# An antibody Fv against an NFACT RNA-binding domain

An arginine projects from one strand of this site, offering a binder both a positive charge to pair with and a long stem to lie against. It belongs to the target, an NFACT RNA-binding domain-containing protein from Candidatus Protochlamydia amoebophila. All structures here are models, and computation rather than experiment decides whether a mutation strengthens binding, weakens it or leaves it alone.

Target sequence: MSSSKSCRTITKKQLPYREFLSSTNTKIWVGKNDKGNDWMTFALAKGSDWWLHTQDVPGSHIVIRTKKGQDPDEETLADAMQLALYNSKAKVRQEAEICMTQRKYLSRMGKNQLGKVQISKHRSVWIRFDLERYQAILKRQKLTNN

Starting Fv: VH: QVQLVQSGAEVKKPGSSVKVSCKASGGSLTNNVISWVRQAPGQGLEWMGWIVIGNGKTNYAQKFQGRVIITADESSNTAYMELNSLKSEDTAVYYCAKSGPLMKSPSSIFHKHGLSIWGQGTMVTVSS VL: DIVLTQTPLSLPVSLGDQASISCRSSQSLLDSDGDTFLHWYLQKPGQSPKLLIYKVSNRKSGVPDRFSGSGSGTDFTLKISRVEAEDLGVYFCSQISQDGRFTFGAGTKLELK

Predicted structure:
Amino acid sequence: MSSSKSCRTITKKQLPYREFLSSTNTKIWVGKNDKGNDWMTFALAKGSDWWLHTQDVPGSHIVIRTKKGQDPDEETLADAMQLALYNSKAKVRQEAEICMTQRKYLSRMGKNQLGKVQISKHRSVWIRFDLERYQAILKRQKLTNN
Amino acid sequence: QVQLVQSGAEVKKPGSSVKVSCKASGGSLTNNVISWVRQAPGQGLEWMGWIVIGNGKTNYAQKFQGRVIITADESSNTAYMELNSLKSEDTAVYYCAKSGPLMKSPSSIFHKHGLSIWGQGTMVTVSS
Amino acid sequence: DIVLTQTPLSLPVSLGDQASISCRSSQSLLDSDGDTFLHWYLQKPGQSPKLLIYKVSNRKSGVPDRFSGSGSGTDFTLKISRVEAEDLGVYFCSQISQDGRFTFGAGTKLELK
Repeated sequence: MSSSKSCRTITKKQLPYREFLSSTNTKIWVGKNDKGNDWMTFALAKGSDWWLHTQDVPGSHIVIRTKKGQDPDEETLADAMQLALYNSKAKVRQEAEICMTQRKYLSRMGKNQLGKVQISKHRSVWIRFDLERYQAILKRQKLTNN
Repeated sequence: QVQLVQSGAEVKKPGSSVKVSCKASGGSLTNNVISWVRQAPGQGLEWMGWIVIGNGKTNYAQKFQGRVIITADESSNTAYMELNSLKSEDTAVYYCAKSGPLMKSPSSIFHKHGLSIWGQGTMVTVSS
Repeated sequence: DIVLTQTPLSLPVSLGDQASISCRSSQSLLDSDGDTFLHWYLQKPGQSPKLLIYKVSNRKSGVPDRFSGSGSGTDFTLKISRVEAEDLGVYFCSQISQDGRFTFGAGTKLELK
């Protein structure tokens, strides 16, 4: 049963994601849990937005809020990949293969498999944890949250 | 912002070797790719090869295969290009340049954003 | 190797002119994923090259919107809507093949009449 939630104040803790800024001021979303991943990816993200996740390892969905007609810049991709690694089970190994694609190439695995996706095409990249970059991401978030 | 600072100009004799350094500052080279590109006086740009920082994977242009060795020292945040058996035709400015990680799909390997940061260049003169 | 042919090799302009530079590849640059890794660089006199445009039409951060890139397949164009003095120099297109090898066009020198 769908419901209308008019006149309610929605706080940051009610959002299905945490929001970060790349070094070039592009928004990056990190899903909070399986339900949040599904809502963020399939209800809130647009088809041209980029989606990242660790390959074959449980973790959060990462969404880059892509401007229409533009690909994410190199720095934004690097920041998003660090967020994908840190918010996954691969964090302990400090390295992972990161799968990435546009939202429009994703579909749900099934009705009751929240956060599970089918990917029609993607790219991947092997990365290692970059502490300096990750610390800079966290610093930028603190400055924007007051 | 990462900055790339290269070693100074060199004058070499034919048959000798040169090793140019490329040190990053203002950020880590972790996960990045360093390419080497040269430019003879009055000429265009010629790609020589690249190295993936971290795993050491390299790719060399066919023209330089067997003469060029590209290496990196992650602890010093520095990449190196060594060119052996120098000829007068090797007189050029040698640039290092950074791109993001190699991306792959089932069918291809590519640099999504090109060479985003360049060093200042190193003039290598080969003369008798 | 993929050959990139730039035309013209020299482009004399007056400040304020629109400029258009062509880059043609010897084979299609459209990959199996629908992407094209064709990039544009500017080298000002005495300087290192600088990336202007990546993946055909994406401006690097800090590049003015008077620069635009377009094209597909084998034919690509860089346009400058109103040339300024700081835009003078040599423009290079480049591509990366599926096996990770770069090639560059020969360059187009944008210079005052």

Binder residues are marked HC (heavy chain) or LC (light chain), and unmarked residues belong to the target. Numbering runs sequentially along each chain, without an antibody scheme. The arginine is Arg123, on a strand that continues to Arg128, and nearby a loop carrying Asp71 leads into a helix bearing Glu74, Leu77 and Met81. Each trial modifies the running best, initially the starting Fv, and is compared with it.

## The Arg123 to Arg128 strand and the Glu74 helix

Trial 1 combines HC N31M in CDR-H1 with HC H113D in CDR-H3, and it ranks worse. HC Asn31 lies against Ile127 and Arg128 and hydrogen-bonds to the Arg128 backbone, whereas methionine packs against Trp126 instead. HC His113 hydrogen-bonds to the backbone of Pro72 and Glu74 and rests on Asp73, Glu74 and Leu77. Aspartate holds no lasting contact there, plausibly because this acidic stretch repels it. Either mutation could be responsible.

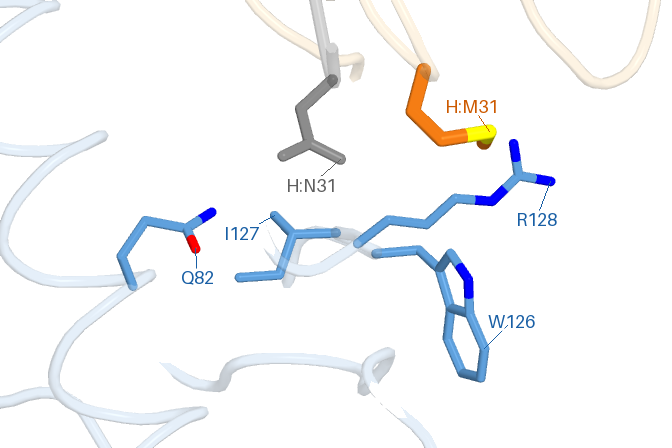
HC N31M beside Gln82, Trp126, Ile127 and Arg128, with the old side chain in gray, the new one in orange and target residues in blue. Throughout, dashed lines are the polar contacts of just the one model drawn; the text goes by what most predictions agree on, which may be fewer bonds.

In trial 2, HC S105Y in CDR-H3 is expected to hurt. The serine only grazes His122 and Arg123, while tyrosine packs against Arg123. An added contact does not explain the decline, though the ring may be too bulky for this part of the loop.

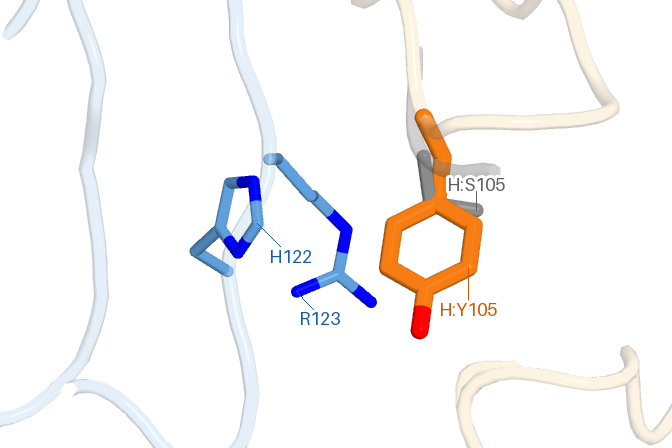
HC S105Y with the target's His122 and Arg123.

Trial 3 pairs HC S99R with HC K104N, both in CDR-H3, and ranks far worse. Beforehand, HC Ser99 brushes Glu74, and HC Lys104 forms a salt bridge with Glu97 and a backbone-to-backbone hydrogen bond with Ser124. The variant cannot be placed reliably on the target, so its contacts are unknown. Crowding by arginine and loss of the lysine's charge are both possible causes.

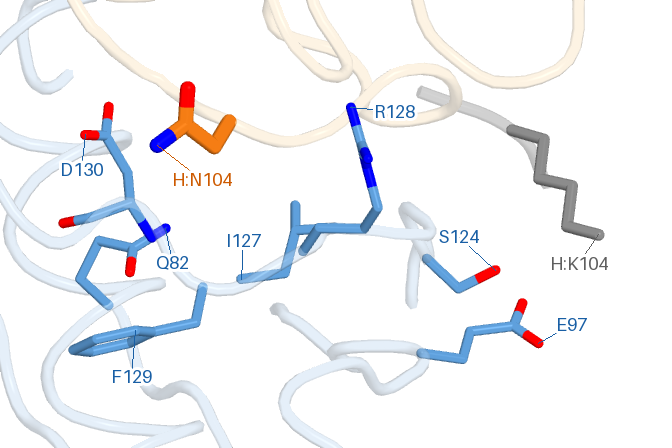
HC K104N laid onto the earlier design's pose, with target residues including Glu97, Ser124 and Arg128.

HC T30S in CDR-H1 and HC K104I, together in trial 4, are expected to hurt. Serine gives up the threonine's packing on Asp130. Isoleucine keeps the backbone hydrogen bond to Ser124 but cannot form the salt bridge with Glu97. The missing charge pair is a reasonable suspect, although neither mutation is isolated.

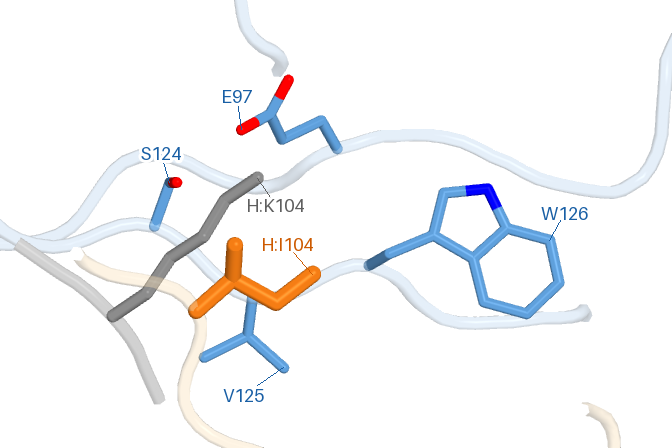
HC K104I near Glu97, Ser124, Val125 and Trp126.

Trial 5 makes LC D35V in CDR-L1 and ranks worse. The aspartate forms a salt bridge with Arg123, which valine scarcely reaches. Because this mutation stands alone, it suggests that Arg123 is better served here by an acid than by a small hydrophobic group.

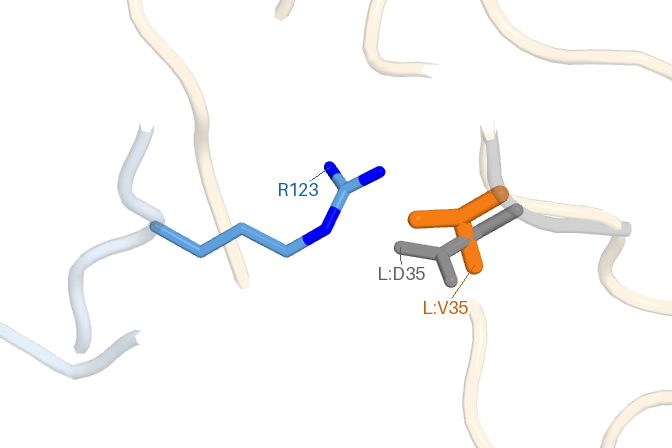
LC D35V next to the target's Arg123.

HC K98H, at the base of CDR-H3, is expected to hurt in trial 6. Lysine bridges to Glu74 and Glu75, but the shorter, mostly neutral histidine only skims Glu74. HC Thr30 also loses its contact with Asp130. The acidic start of the helix appears to favor a long, positively charged partner.

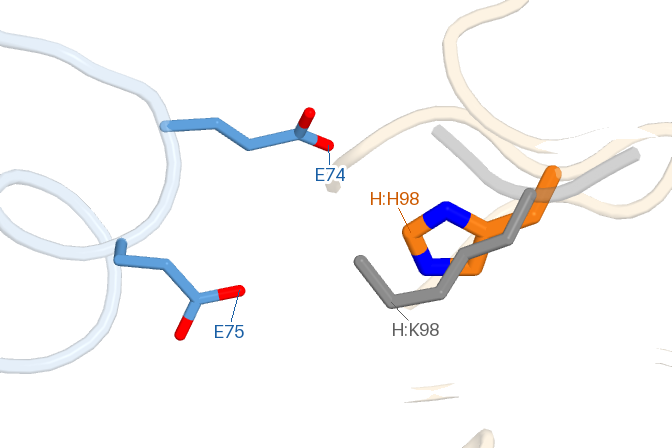
HC K98H with Glu74 and Glu75 of the target.

Trial 7 introduces HC N31R and, in CDR-L2, LC N58R, and the pair ranks far worse. The original asparagines hydrogen-bond to target backbone, HC Asn31 at Arg128 and LC Asn58 at Asp71. No dependable model of the new complex emerges. Arginine may be too long for such close contacts, and at HC 31 it would bring a like charge toward Arg128. The starting Fv remains the running best.

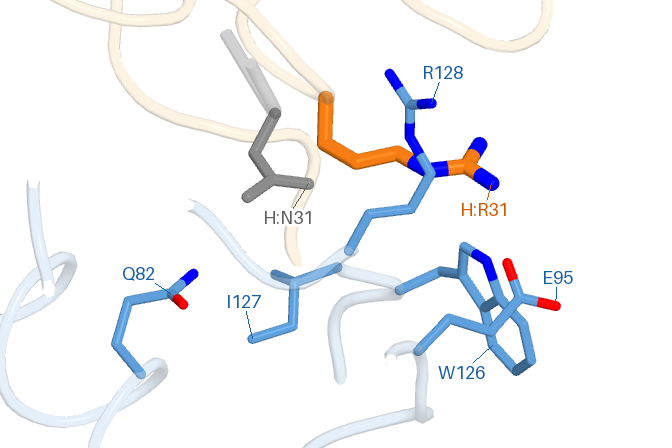
HC N31R laid onto the earlier design's pose, near Gln82, Glu95, Trp126, Ile127 and Arg128.

## CDR-H3 between Trp50 and Arg123

In trial 8, HC T30S together with HC K112F in CDR-H3 ranks better, and both mutations are carried forward. HC Lys112 forms a salt bridge with Asp71 and lies against Leu77. Phenylalanine gives up that bridge but packs on Trp50, Asp71 and Leu77. Serine keeps only a faint contact with Asp130, and HC Met103 comes off Arg123. Covering Trp50 with a nonpolar side chain is the likelier source of the gain, but the pairing leaves this unproven.

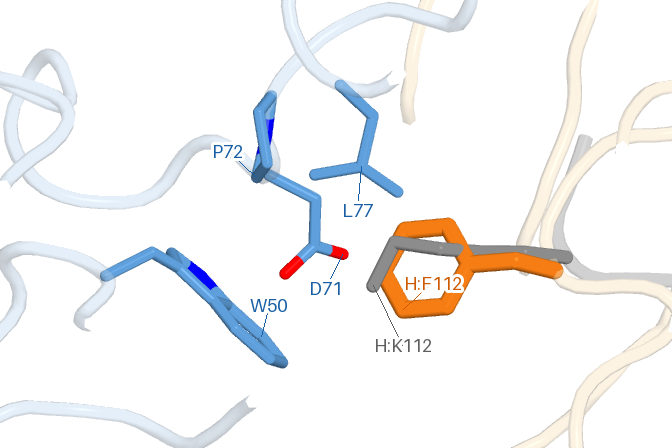
HC K112F among Trp50, Asp71, Pro72 and Leu77.

Trial 9 applies HC F112L and ranks about the same, so the phenylalanine stays. Leucine retains the packing on Trp50 without that on Asp71 or Leu77, and LC Lys55 moves close to the like-charged Arg123. Trp50 therefore seems the important partner, and an aromatic ring appears unnecessary.

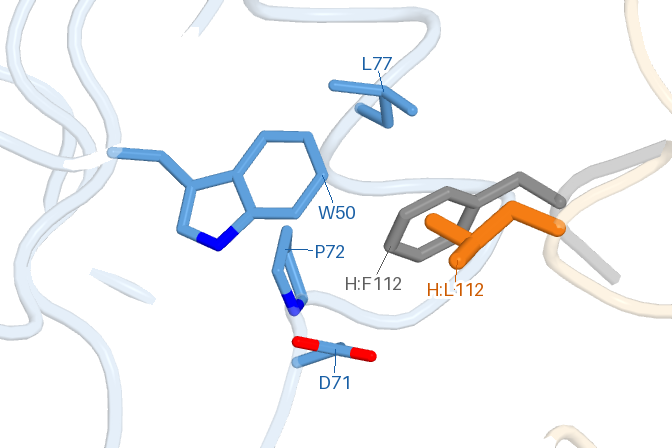
HC F112L with the target's Trp50, Asp71, Pro72 and Leu77.

HC F110H in CDR-H3, the mutation of trial 10, is expected to make little difference and is not kept. Phenylalanine rests on Arg123, while histidine makes only glancing contact. That packing apparently contributes little.

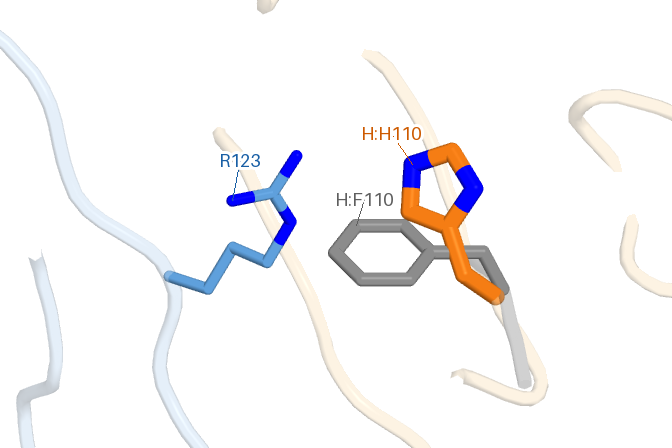
HC F110H beside Arg123.

Trial 11 changes the same position with HC F110R, which is expected to help and joins the running best. The arginine has no persistent contact with the target. HC Met103 returns to Arg123, while HC Pro101 leaves Met81 and HC Phe112 leaves Leu77. These contacts offer no clear explanation, and any benefit may come indirectly through the shape of the loop.

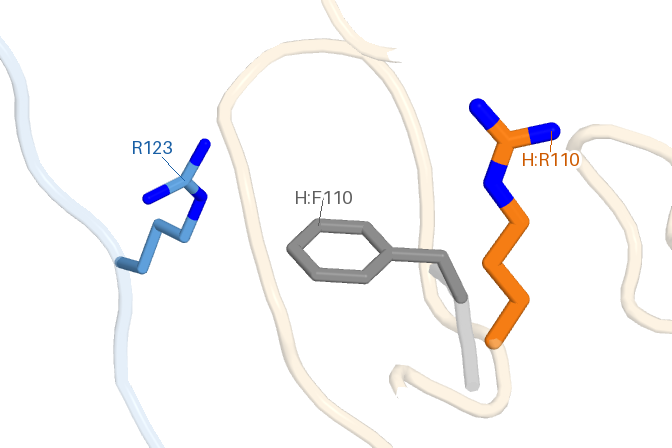
HC F110R with the target's Arg123.

## Trp126 and the surrounding loops

With HC G54I in CDR-H2 and LC I96E in CDR-L3, trial 12 ranks better, and both are retained. The glycine hardly reaches Arg128, whereas isoleucine packs across Trp126, Ile127 and Arg128. LC 96 has no stable target contact before or after. HC Pro101 regains Met81 and LC Asp33 forms a salt bridge with Arg123, while LC Tyr54 and LC Asn58 lose hydrogen bonds to the Asp71 loop. Filling the space over the strand is a plausible cause, though an indirect effect of the glutamate cannot be excluded.

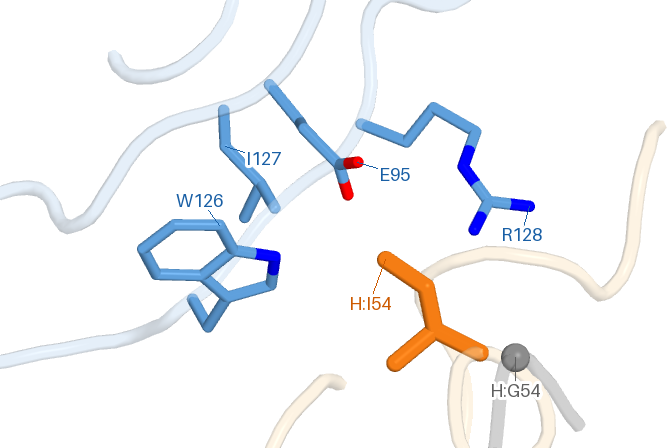
HC G54I near Glu95, Trp126, Ile127 and Arg128.

Trial 13, HC I54N plus HC F112Y, ranks level with the running best and is set aside. Asparagine loses Ile127 but still packs on Trp126 and Arg128, and adds a hydrogen bond from its backbone to Arg128. Tyrosine keeps the ring's current contacts with Trp50, Asp71 and Arg123 and hydrogen-bonds to Asp71. Elsewhere, the contact of HC Pro101 with Met81 and the LC Asp33 salt bridge disappear. Both positions seem to tolerate polar groups, unless opposing effects cancel.

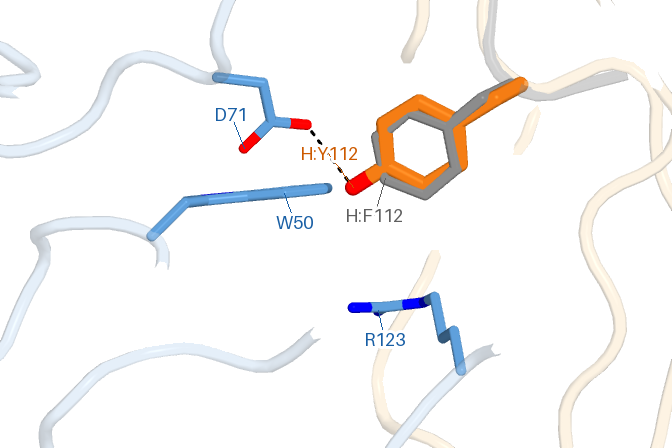
HC F112Y with Trp50, Asp71 and Arg123.

No real change is expected from HC P106L in trial 14, and the proline stays. This CDR-H3 residue just brushes His122, and leucine makes no lasting contact, while HC Met103 slips off Val125. The position appears peripheral.

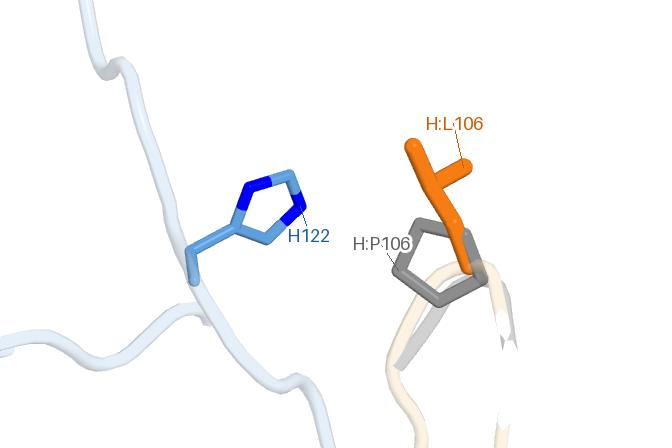
HC P106L beside the target's His122.

Trial 15 joins HC L102G to HC F112L in CDR-H3 and ranks about the same, so neither is adopted. HC 102 only skirts Ser124 and Val125 as either leucine or glycine, suggesting that its side chain adds little. HC Leu112 again keeps only Trp50, which HC Met103 now also contacts.

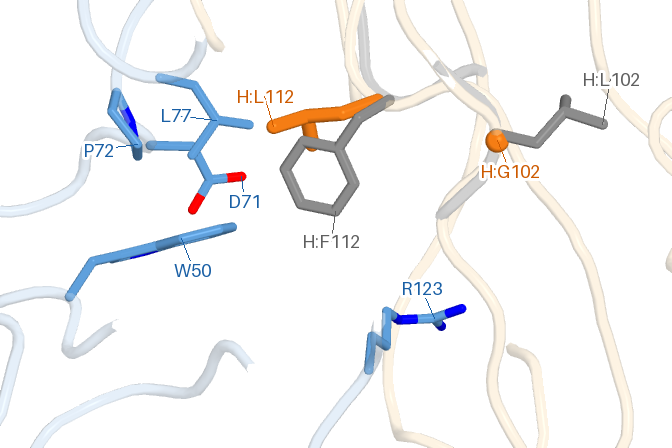
HC F112L and HC L102G, with the target's Trp50, Asp71, Pro72, Leu77 and Arg123.

HC I54Y and HC K104R leave the ranking essentially unchanged in trial 16 and are not carried forward. Tyrosine covers Trp126 and Arg128 but not Ile127. Arginine preserves the Glu97 salt bridge and the backbone pairing with Ser124, and adds a further hydrogen bond to Ser124. Alongside trials 3 and 4, this fits a preference for positive charge at HC 104, although each of those variants carries another mutation.

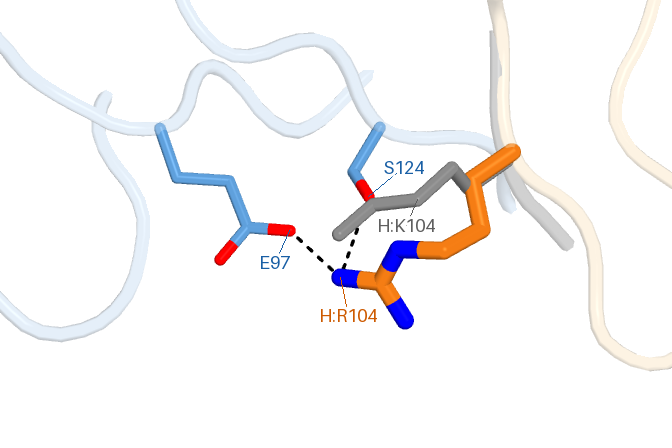
HC K104R with Glu97 and Ser124.

In trial 17, LC F37W in CDR-L1 is expected to be neutral and is not kept. Both rings make only marginal contact with Arg123. LC Asp33 loses its salt bridge to that arginine and LC Lys55 draws near it, so the larger ring offers no evident advantage.

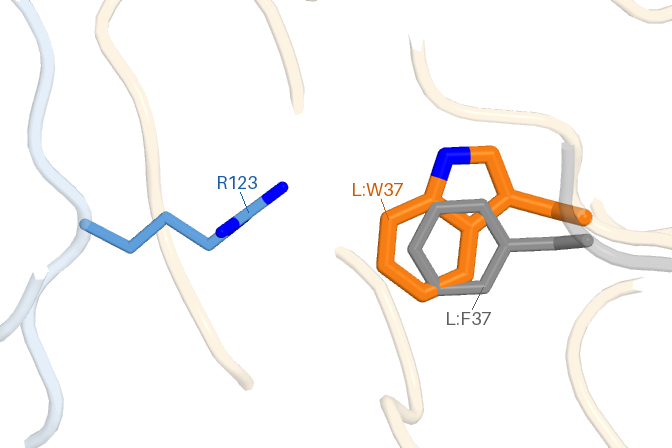
LC F37W near the target's Arg123.

## The whole interface

The overall best is the design from trial 12, carrying HC T30S, HC G54I, HC F110R, HC K112F and LC I96E. It ranks far better than the starting Fv, and its interface is predicted with confidence.

Final Fv: VH: QVQLVQSGAEVKKPGSSVKVSCKASGGSLSNNVISWVRQAPGQGLEWMGWIVIINGKTNYAQKFQGRVIITADESSNTAYMELNSLKSEDTAVYYCAKSGPLMKSPSSIRHFHGLSIWGQGTMVTVSS VL: DIVLTQTPLSLPVSLGDQASISCRSSQSLLDSDGDTFLHWYLQKPGQSPKLLIYKVSNRKSGVPDRFSGSGSGTDFTLKISRVEAEDLGVYFCSQESQDGRFTFGAGTKLELK

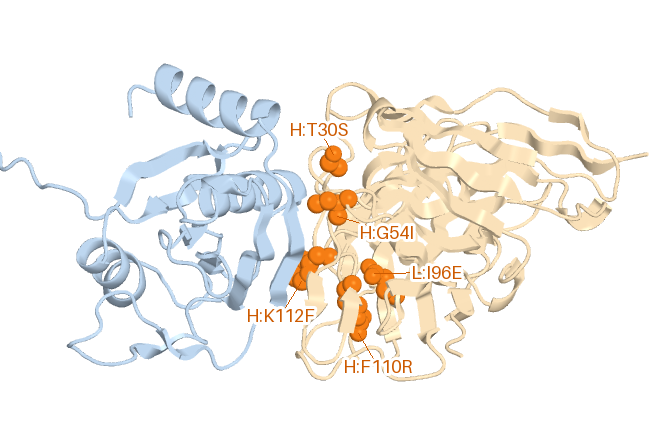
The final complex, with the target in pale blue, the binder in pale orange and side chains that differ from the start as orange spheres.

The predictions favor a binder that meets this target's charges with opposite ones. The clearest cases are an acid at LC 35 for Arg123 and lysine at HC 98 for Glu74, with lysine or arginine at HC 104 for Glu97 supported by paired mutations. Salt bridges from HC Glu74 to Arg128 and from LC Lys55 to Asp71 persist in the final model but are untested, as is the packing of HC Pro101 and HC Met103 around Val125.

Two surfaces appear to reward packing. Trp50 suits a large uncharged side chain at HC 112, where phenylalanine, leucine and tyrosine fare alike. The stretch from Trp126 to Arg128 seems to prefer a side chain to glycine at HC 54, whether isoleucine, asparagine or tyrosine. Arginine is favored at HC 110, for reasons the contacts do not reveal.

HC Asn31 and HC His113, which hydrogen-bond to target backbone, are best preserved on the evidence of paired mutations. The predictions argue against removing the charges at LC 35, HC 98 and HC 104, and against tyrosine at HC 105. They also counsel caution with an acid at HC 113 and with arginine at HC 31, HC 99 or LC 58.